# Mutating a nanobody against a RelE/ParE family toxin

The target is a type II toxin-antitoxin system toxin of the RelE/ParE family, from Micrococcales. The site spans a face of strands, neighbouring loops and part of a helix. All structures and outcomes here are computed, and none is an experimental measurement.

Target sequence: MTTNQNWDVQVLPTAAKTMKKLDPQVLRRIRKDINQLRTVEEPWKACKALSGPLAGYWRRRVGDYRLIMYFERNQLVIVLTDVGHRSSIYS

Starting nanobody: QVQLQESGGGLVQPGGSLRLSCAASGSTISRNIVGWYRQAPGKQREPVAISLSEGYTNYAEPVKGRFTISRDNAQNKVYLQMNSLKPEDTAVYYCWLFEFKEDEYSWGQGTQVTVSS

Co-folded model of the target and the binder:
């Protein structure tokens, strides 16, 4: 699908705090992925819809990291709510 | 494997307060998403509160302003402070933890809260 979309990205403080702690190379990879996602007309189609308690949120994988987000579709905003690592037992 | 154990439930009069606790083992809450669900007799489980990894909370409309989710990352515990309790808050309350690795939830066994005069 060809698109001229340029979604705005809001990064919630929880996600921003996690991203500030990332290795710079990982952070660049995540930012590149988000910038690519901003150009898609329907970015949720490139993400996994979550079920259960997190219904209404979406997940996108970037290497060992997971981006949790939701979409304000009328305002064309991607809200990045959380960034997690695939392994929660590595401290 | 993740284990969650709730405590703090009981019988309380309308207008009273309770604080639920959820102890986690096998995973840390500090890097995960946690929350509370409840199930009233004969009804489906329903959301109560969500806490994102270090900051944002979201509450179901019936409990906004009355319930507060919080966590103690050092003790690996999640709390639910329930104020101004009503009979319709009577339910089994479950804590849950979402792990990013497989997009999977772990659930506690539940603790009974009964609000009755």
């Amino acid at each position: 699908m060809t698109t001229n979309q340029n979604w705005d990205v809001q990064v919630l403080p929880t996600a921003a705090k996690t991203m500030k702690k990332l290795d710079p190379q990982v952070l660049r990879r995540i930012r590149k992925d988000i910038n690519q996602l901003r150009t898609v007309e329907e970015p949720w189609k490139a993400c996994k819809a979550l079920s259960g308690p997190l219904a209404g949120y979406w997940r996108r994988r970037v290497g060992d990291y997971r981006l949790i987000m939701y979409f304000e579709r009328n305002q064309l905003v991607i809200v990045l709510t959380d960034v997690g690592h695939r392994s929660s037992i590595y401290s | 494997q993740v284990q969650l154990q709730e405590s703090g439930g009981g019988l309380v009069q309308p207008g009273g307060s309770l604080r639920l606790s959820c102890a986690a083992s096998g995973s840390t809450i500090s890097r995960n998403i946690v929350g509370w669900y409840r199930q009233a007799p004969g009804k489906q489980r329903e959301p109560v509160a969500i806490s994102l990894s270090e900051g944002y909370t979201n509450y179901a409309e019936p409990v906004k302003g009355r319930f507060t989710i919080s966590r103690d990352n050092a003790q690996n515990k999640v709390y639910l402070q329930m104020n101004s309790l009503k009979p319709e808050d009577t339910a089994v309350y479950y804590c849950w933890l979402f792990e990013f690795k497989e997009d999977e939830y772990s659930w506690g066994q539940g603790t009974q809260v009964t609000v009755s005069s």

Numbering is sequential along each chain, rather than by an antibody scheme. Every mutation is in the binder, and each variant is built on and compared with the reference, the best design so far.

## Variant 1: phenylalanine 100 to tyrosine

What does adding a hydroxyl to this CDR3 ring do?

Result: It is predicted to be neutral. Like phenylalanine, tyrosine rests against target Arg66, Ile68 and Gly84. It adds a hydrogen bond to target Asp82, with no evident net benefit.

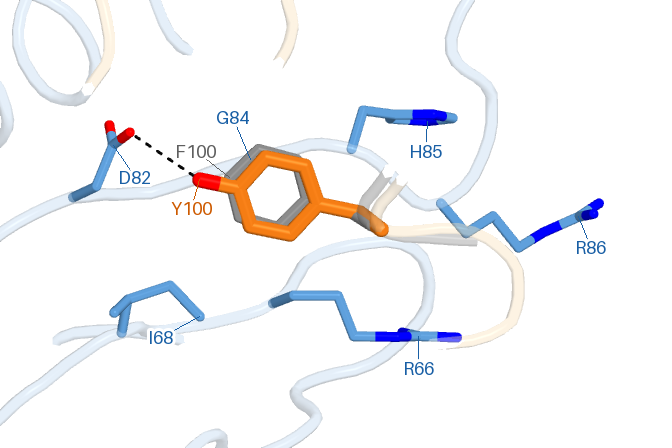
Phenylalanine 100 to tyrosine near target Arg66, Ile68 and Asp82, with the old side chain gray, the new one orange and target residues blue. Only one of the repeated predictions is pictured each time, with dashes for its possible hydrogen bonds; only those that persist from model to model count as bonds in the text.

## Variant 2: leucine 52 to lysine, tyrosine 105 to arginine

How do positive charges fare in CDR2 and CDR3?

Result: The predicted loss is large, and no reliable binding arrangement emerges. In the reference, binder Leu52 touches target Thr81, while Tyr105 covers the target's Gly52–Leu54 loop and hydrogen bonds to the backbone of Ser51 and Leu54. Charges may suit these largely nonpolar contacts poorly, though neither mutation is isolated.

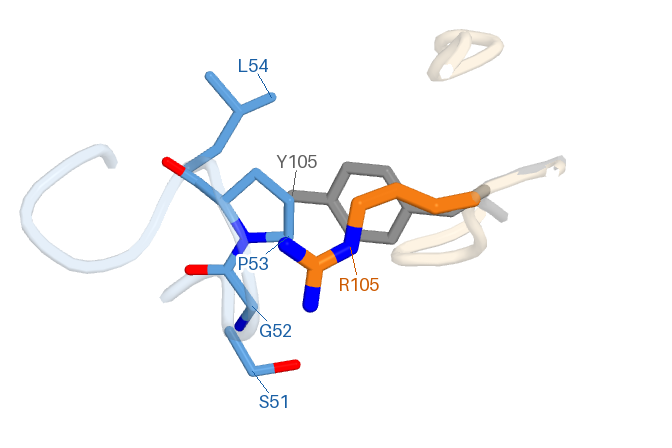
Tyrosine 105 to arginine beside target Ser51–Leu54, with the variant laid onto the earlier pose.

## Variant 3: serine 53 to glutamate, phenylalanine 100 to tyrosine

What happens when an acid in CDR2 accompanies the CDR3 tyrosine?

Result: The modelled interface deteriorates. Binder Ser53 hydrogen bonds to target Asp82, whereas glutamate only grazes target Thr14 and Thr18. Tyr100 behaves much as it does alone, where it is neutral, so glutamate is the likely cause, perhaps through repulsion from Asp82.

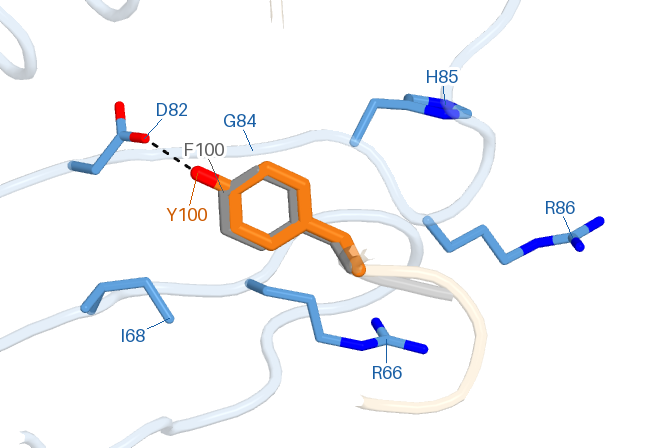
Phenylalanine 100 to tyrosine near target Arg66, Asp82 and Arg86.

## Variant 4: glycine 55 to leucine, tyrosine 56 to glutamine, tyrosine 105 to phenylalanine

What follows from reshaping CDR2 while removing a CDR3 hydroxyl?

Result: The score is essentially unchanged. Binder Leu55 reaches target Pro13, and Gln56 keeps contact with target Leu12 but loses a hydrogen bond to Thr14. Binder Phe105 still covers target Pro53 and Leu54 without tyrosine's hydrogen bonds, suggesting that the ring matters more than the hydroxyl.

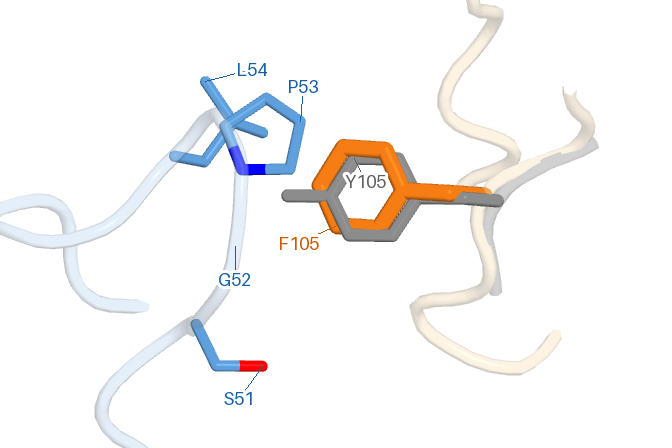
Tyrosine 105 to phenylalanine beside target Pro53 and Leu54.

## Variant 5: tyrosine 105 to glycine

What if this CDR3 side chain is removed altogether?

Result: The mutation is expected to hurt. Glycine makes no lasting contact with the target's Ser51–Leu54 loop, consistent with the ring supplying useful nonpolar surface.

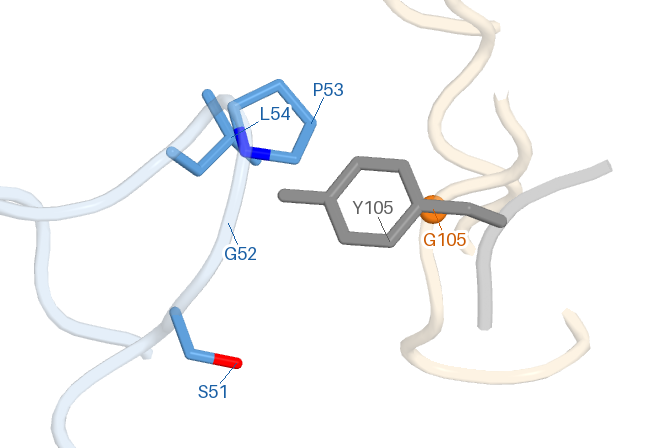
Tyrosine 105 to glycine beside target Ser51–Leu54.

## Variant 6: arginine 31 to serine, glycine 55 to proline

How do a smaller CDR1 residue and a stiffer CDR2 perform?

Result: The pair is predicted to be neutral. Binder Arg31 and Gly55 only brush target Tyr90 and Thr14, respectively, so there seems little to lose. Ser31 skims target Ser88, and Pro55 has no persistent partner.

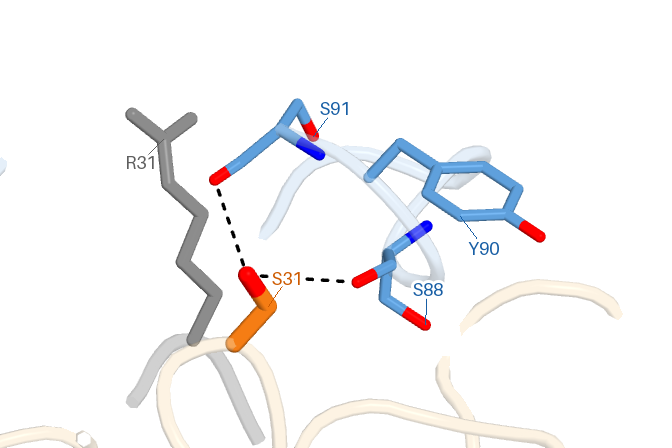
Arginine 31 to serine near target Ser88 and Tyr90.

## Variant 7: tyrosine 105 to glutamate

How does an acid compare with the ring at this CDR3 position?

Result: It is predicted to be strongly deleterious, leaving the binder's placement uncertain. Glutamate fares worse than glycine, plausibly because it both removes the ring and puts a water-seeking charge against target Pro53 and Leu54.

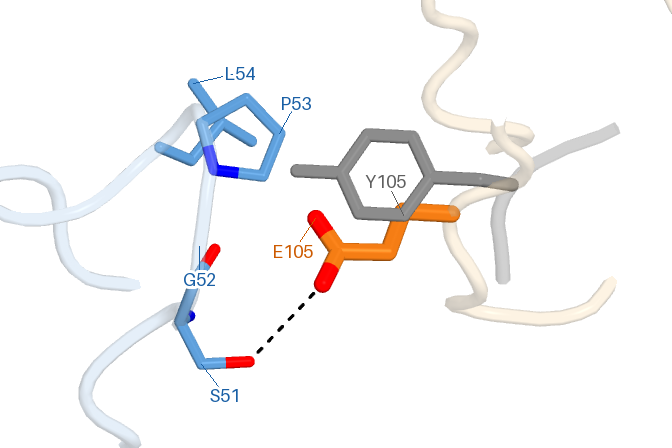
Tyrosine 105 to glutamate beside target Ser51–Leu54.

## Variant 8: asparagine 58 to glutamine, phenylalanine 98 to glycine

What comes of lengthening a CDR2 amide and deleting a CDR3 ring?

Result: The variant is far inferior by the score, with no dependable model of the complex. Binder Asn58 hardly meets target Tyr57, whereas Phe98 lies against target Leu50 and Leu54. Losing that hydrophobic contact is the likelier explanation, though it is not isolated.

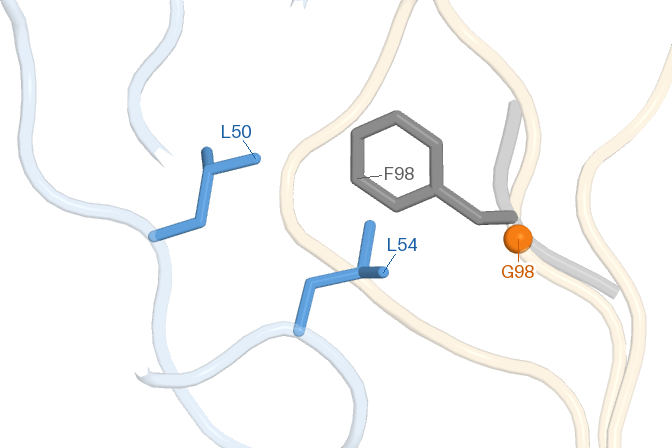
Phenylalanine 98 to glycine near target Leu50 and Leu54.

## Variant 9: arginine 31 to tyrosine, asparagine 32 to leucine, phenylalanine 98 to aspartate

How does a more hydrophobic CDR1 combine with an acid in CDR3?

Result: A large predicted loss follows, and the docking is unresolved. Binder Arg31 and Asn32 have only marginal contacts in the reference. Suspicion falls on Asp98, which would bring a charge to target Leu50 and Leu54, but the CDR1 mutations may contribute.

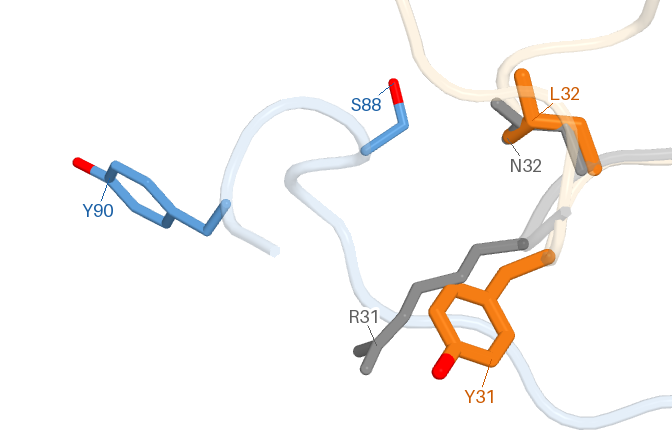
Arginine 31 to tyrosine and asparagine 32 to leucine near target Ser88 and Tyr90, with the variant laid onto the earlier pose.

## Variant 10: phenylalanine 100 to leucine

What does a smaller, branched hydrophobe do in CDR3?

Result: It is predicted to be beneficial and becomes the reference. Leucine keeps contact with target Ile68, trades Gly84 for Asp82, and hydrogen bonds through its backbone to Arg66. The binder resettles: its Leu52 meets target Tyr57 and its Tyr56 meets target Val79, while its Ser53 releases target Asp82. The gain may reflect this overall fit.

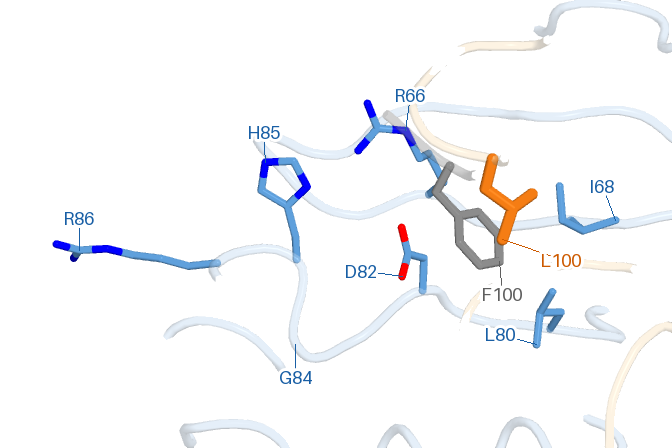
Phenylalanine 100 to leucine near target Arg66, Ile68 and Asp82.

## Variant 11: serine 53 to tyrosine, tyrosine 56 to tryptophan, aspartate 103 to glutamine

What is the effect of a bulkier CDR2 and one less CDR3 charge?

Result: The modelled interface deteriorates sharply. Binder Tyr53 reaches target Pro13 and Trp56 meets target Gln10 and Leu12, but Gln103 gives up salt bridges to target Lys48 and Arg59. The binder moves, and its Leu100 leaves target Ile68. Added bulk, lost charge or both could be responsible.

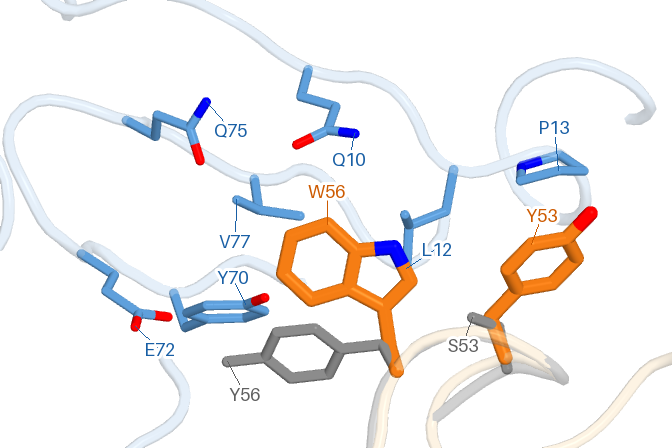
Tyrosine 56 to tryptophan and serine 53 to tyrosine near target Gln10, Leu12 and Pro13, with the old binder laid onto the new pose.

## Variant 12: glutamate 54 to serine, asparagine 58 to aspartate, leucine 100 to lysine

How does redistributing charge across CDR2 and CDR3 turn out?

Result: It is expected to hurt badly. In a shifted arrangement, binder Ser54 gains hydrogen bonds to target Thr14 and Thr81, while Asp58 stays peripheral. Binder Lys100 forms a salt bridge with target Asp82 but abandons Ile68, suggesting that new polar contacts may not repay lost hydrophobic ones.

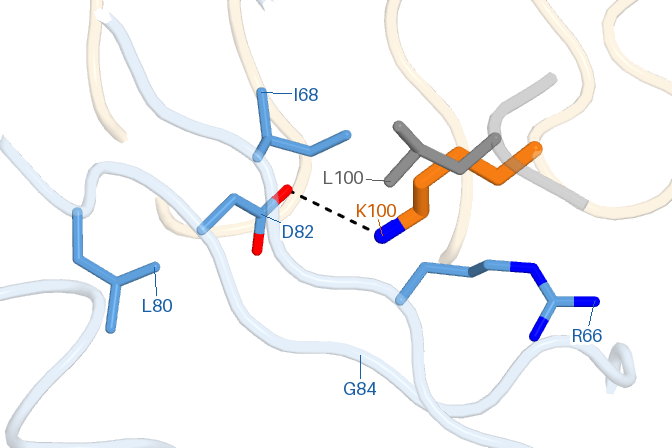
Leucine 100 to lysine near target Ile68 and Asp82.

## Variant 13: leucine 52 to phenylalanine, glutamate 54 to threonine, aspartate 103 to glutamate

What do a ring and a small polar residue in CDR2 do alongside a longer CDR3 acid?

Result: The modelled interface improves, and this variant becomes the reference. Binder Phe52 adds target Leu54 and Leu80 to leucine's contacts with Tyr57 and Val79. Where glutamate had no stable partner, binder Thr54 fits against target Thr14 and Leu80 and hydrogen bonds to the Val79 backbone. Binder Glu103 keeps the salt bridges to target Lys48 and Arg59 and also reaches Arg61 and Arg66. Any of these mutations could contribute.

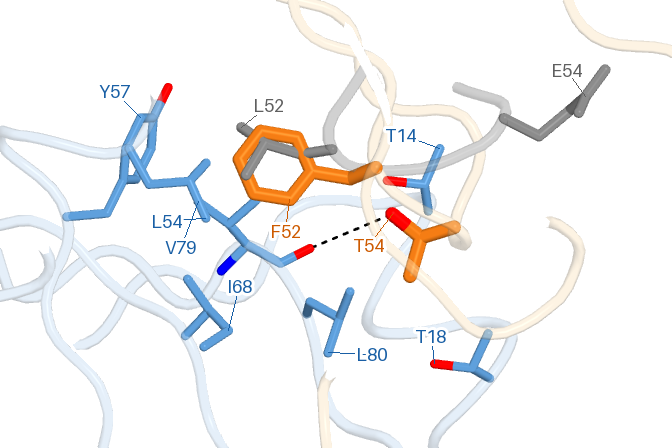
Leucine 52 to phenylalanine and glutamate 54 to threonine near target Thr14, Leu54, Tyr57, Val79 and Leu80.

## Variant 14: phenylalanine 98 to methionine

How does a flexible hydrophobe compare with this CDR3 ring?

Result: Methionine is inferior by the score. It only grazes target Leu54, which phenylalanine sits against, and the binder shifts. Hydrophobicity alone seems insufficient, so the ring's shape probably matters.

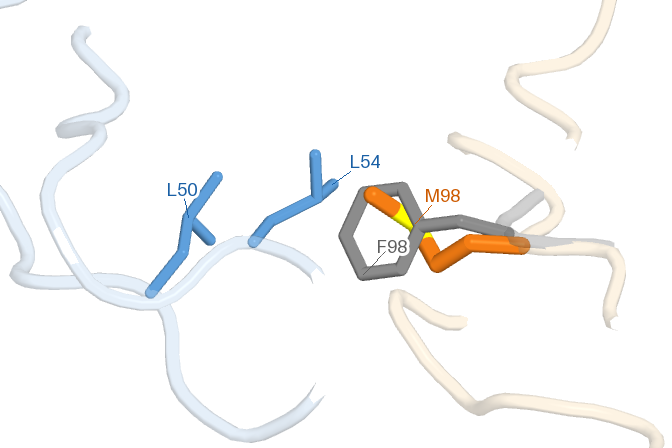
Phenylalanine 98 to methionine near target Leu50 and Leu54.

## Variant 15: arginine 31 to glutamine, tyrosine 56 to arginine, glutamate 103 to serine

What happens when CDR1 and CDR3 each lose a charge and CDR2 gains one?

Result: The combination is predicted to be strongly deleterious. Binder Gln31 lacks the salt bridge that Arg31 makes with target Asp82 in this reference, and Arg56 keeps target Leu12 but loses Val79. Binder Ser103 offers only a hydrogen bond to target Arg59. As in variant 11, leaving the target's basic patch without an acid is one plausible cause.

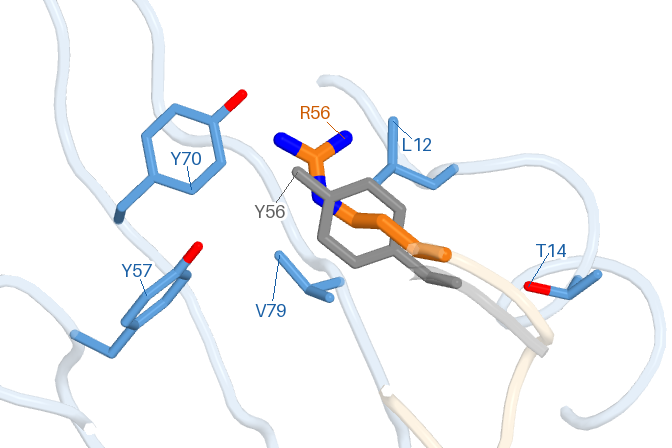
Tyrosine 56 to arginine near target Leu12 and Val79.

## Variant 16: threonine 54 to isoleucine, glutamate 102 to tyrosine

How do more hydrophobic residues fare at these CDR2 and CDR3 positions?

Result: There is a predicted loss. Binder Ile54 touches target Thr14 and Ala15 but loses the hydrogen bond to the Val79 backbone, possibly because it lacks a hydroxyl. Binder Glu102 only skims target Arg86, and Tyr102 finds no regular partner, so contacts say little about its share.

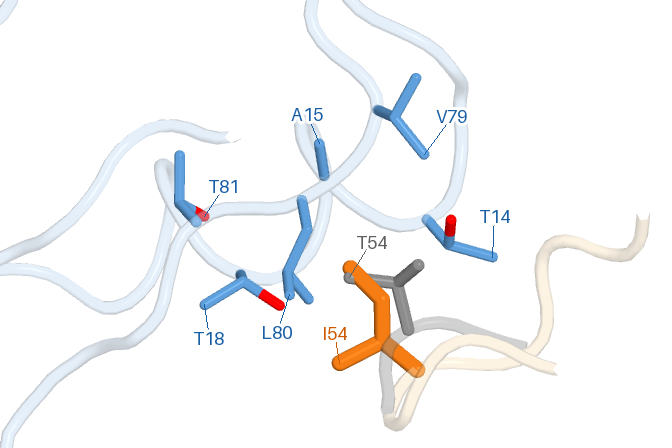
Threonine 54 to isoleucine near target Thr14, Ala15 and Val79.

## Variant 17: arginine 31 to histidine, isoleucine 33 to asparagine

What do these polar replacements do in CDR1?

Result: The variant is far inferior by the score. Binder His31 loses the salt bridge to target Asp82. Binder Asn33 hydrogen bonds to that aspartate but surrenders isoleucine's contacts with target Leu54 and Leu80, probably a poor exchange, although the two effects cannot be separated.

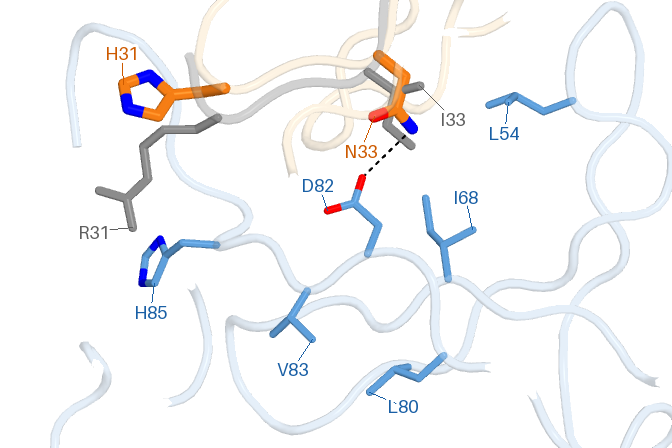
Isoleucine 33 to asparagine and arginine 31 to histidine near target Leu54, Leu80 and Asp82.

## Variant 18: asparagine 58 to proline, leucine 100 to phenylalanine

What follows from a CDR2 proline and the return of the original CDR3 ring?

Result: A predicted gain makes this the reference. Binder Phe100 keeps target Arg66, Ile68 and Asp82 and exchanges Leu80 for Gly84. The binder repositions so that its Phe52 and Ser53 engage target Asp82, while its Arg31 lets go. Binder Pro58, like asparagine, scarcely meets target Tyr57, so contacts do not explain any role it has. Since leucine is superior in variant 10, the preference at position 100 may depend on the surrounding sequence.

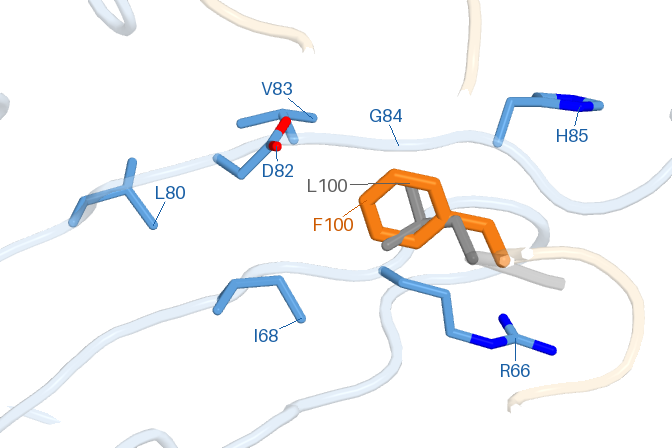
Leucine 100 to phenylalanine near target Arg66, Ile68, Asp82 and Gly84.

## What the target wants from a binder

Variant 18 is the best design overall, far superior to the start by the score, with a confidently modelled interface. It carries Phe52, Thr54, Pro58 and Glu103, with position 100 back at phenylalanine.

Final nanobody: QVQLQESGGGLVQPGGSLRLSCAASGSTISRNIVGWYRQAPGKQREPVAISFSTGYTPYAEPVKGRFTISRDNAQNKVYLQMNSLKPEDTAVYYCWLFEFKEEEYSWGQGTQVTVSS

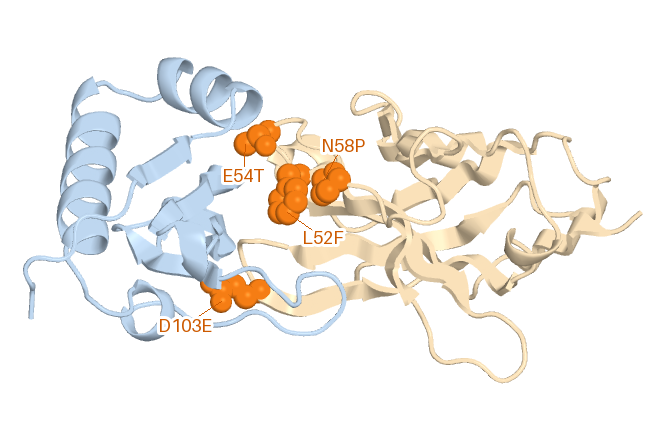
The whole final complex, with the target pale blue, the binder pale orange and side chains that differ from the start as orange spheres.

The predictions favor hydrophobic cover for target Pro53 and Leu54. Binder Ile33, Phe52, Phe98 and Tyr105 supply it, supported by Tyr37, Ile50, Trp96 and Trp107, and rings are preferred at 98 and 105. Binder position 100 suits leucine or phenylalanine against target Ile68, while Tyr56 covers target Leu12.

Among polar contacts, the predictions favor an acid at binder position 103, facing target Arg59 and Arg66, and small hydroxyl-bearing residues at 53 and 54, near target Thr81 and Asp82. Much of this evidence comes from combined mutations.

They disfavor charges at binder positions 52, 98, 100 and 105, glutamate at 53, and removal of the acid at 103. Above all, they argue against giving up a well-fitted hydrophobic contact just to add a hydrogen bond or salt bridge.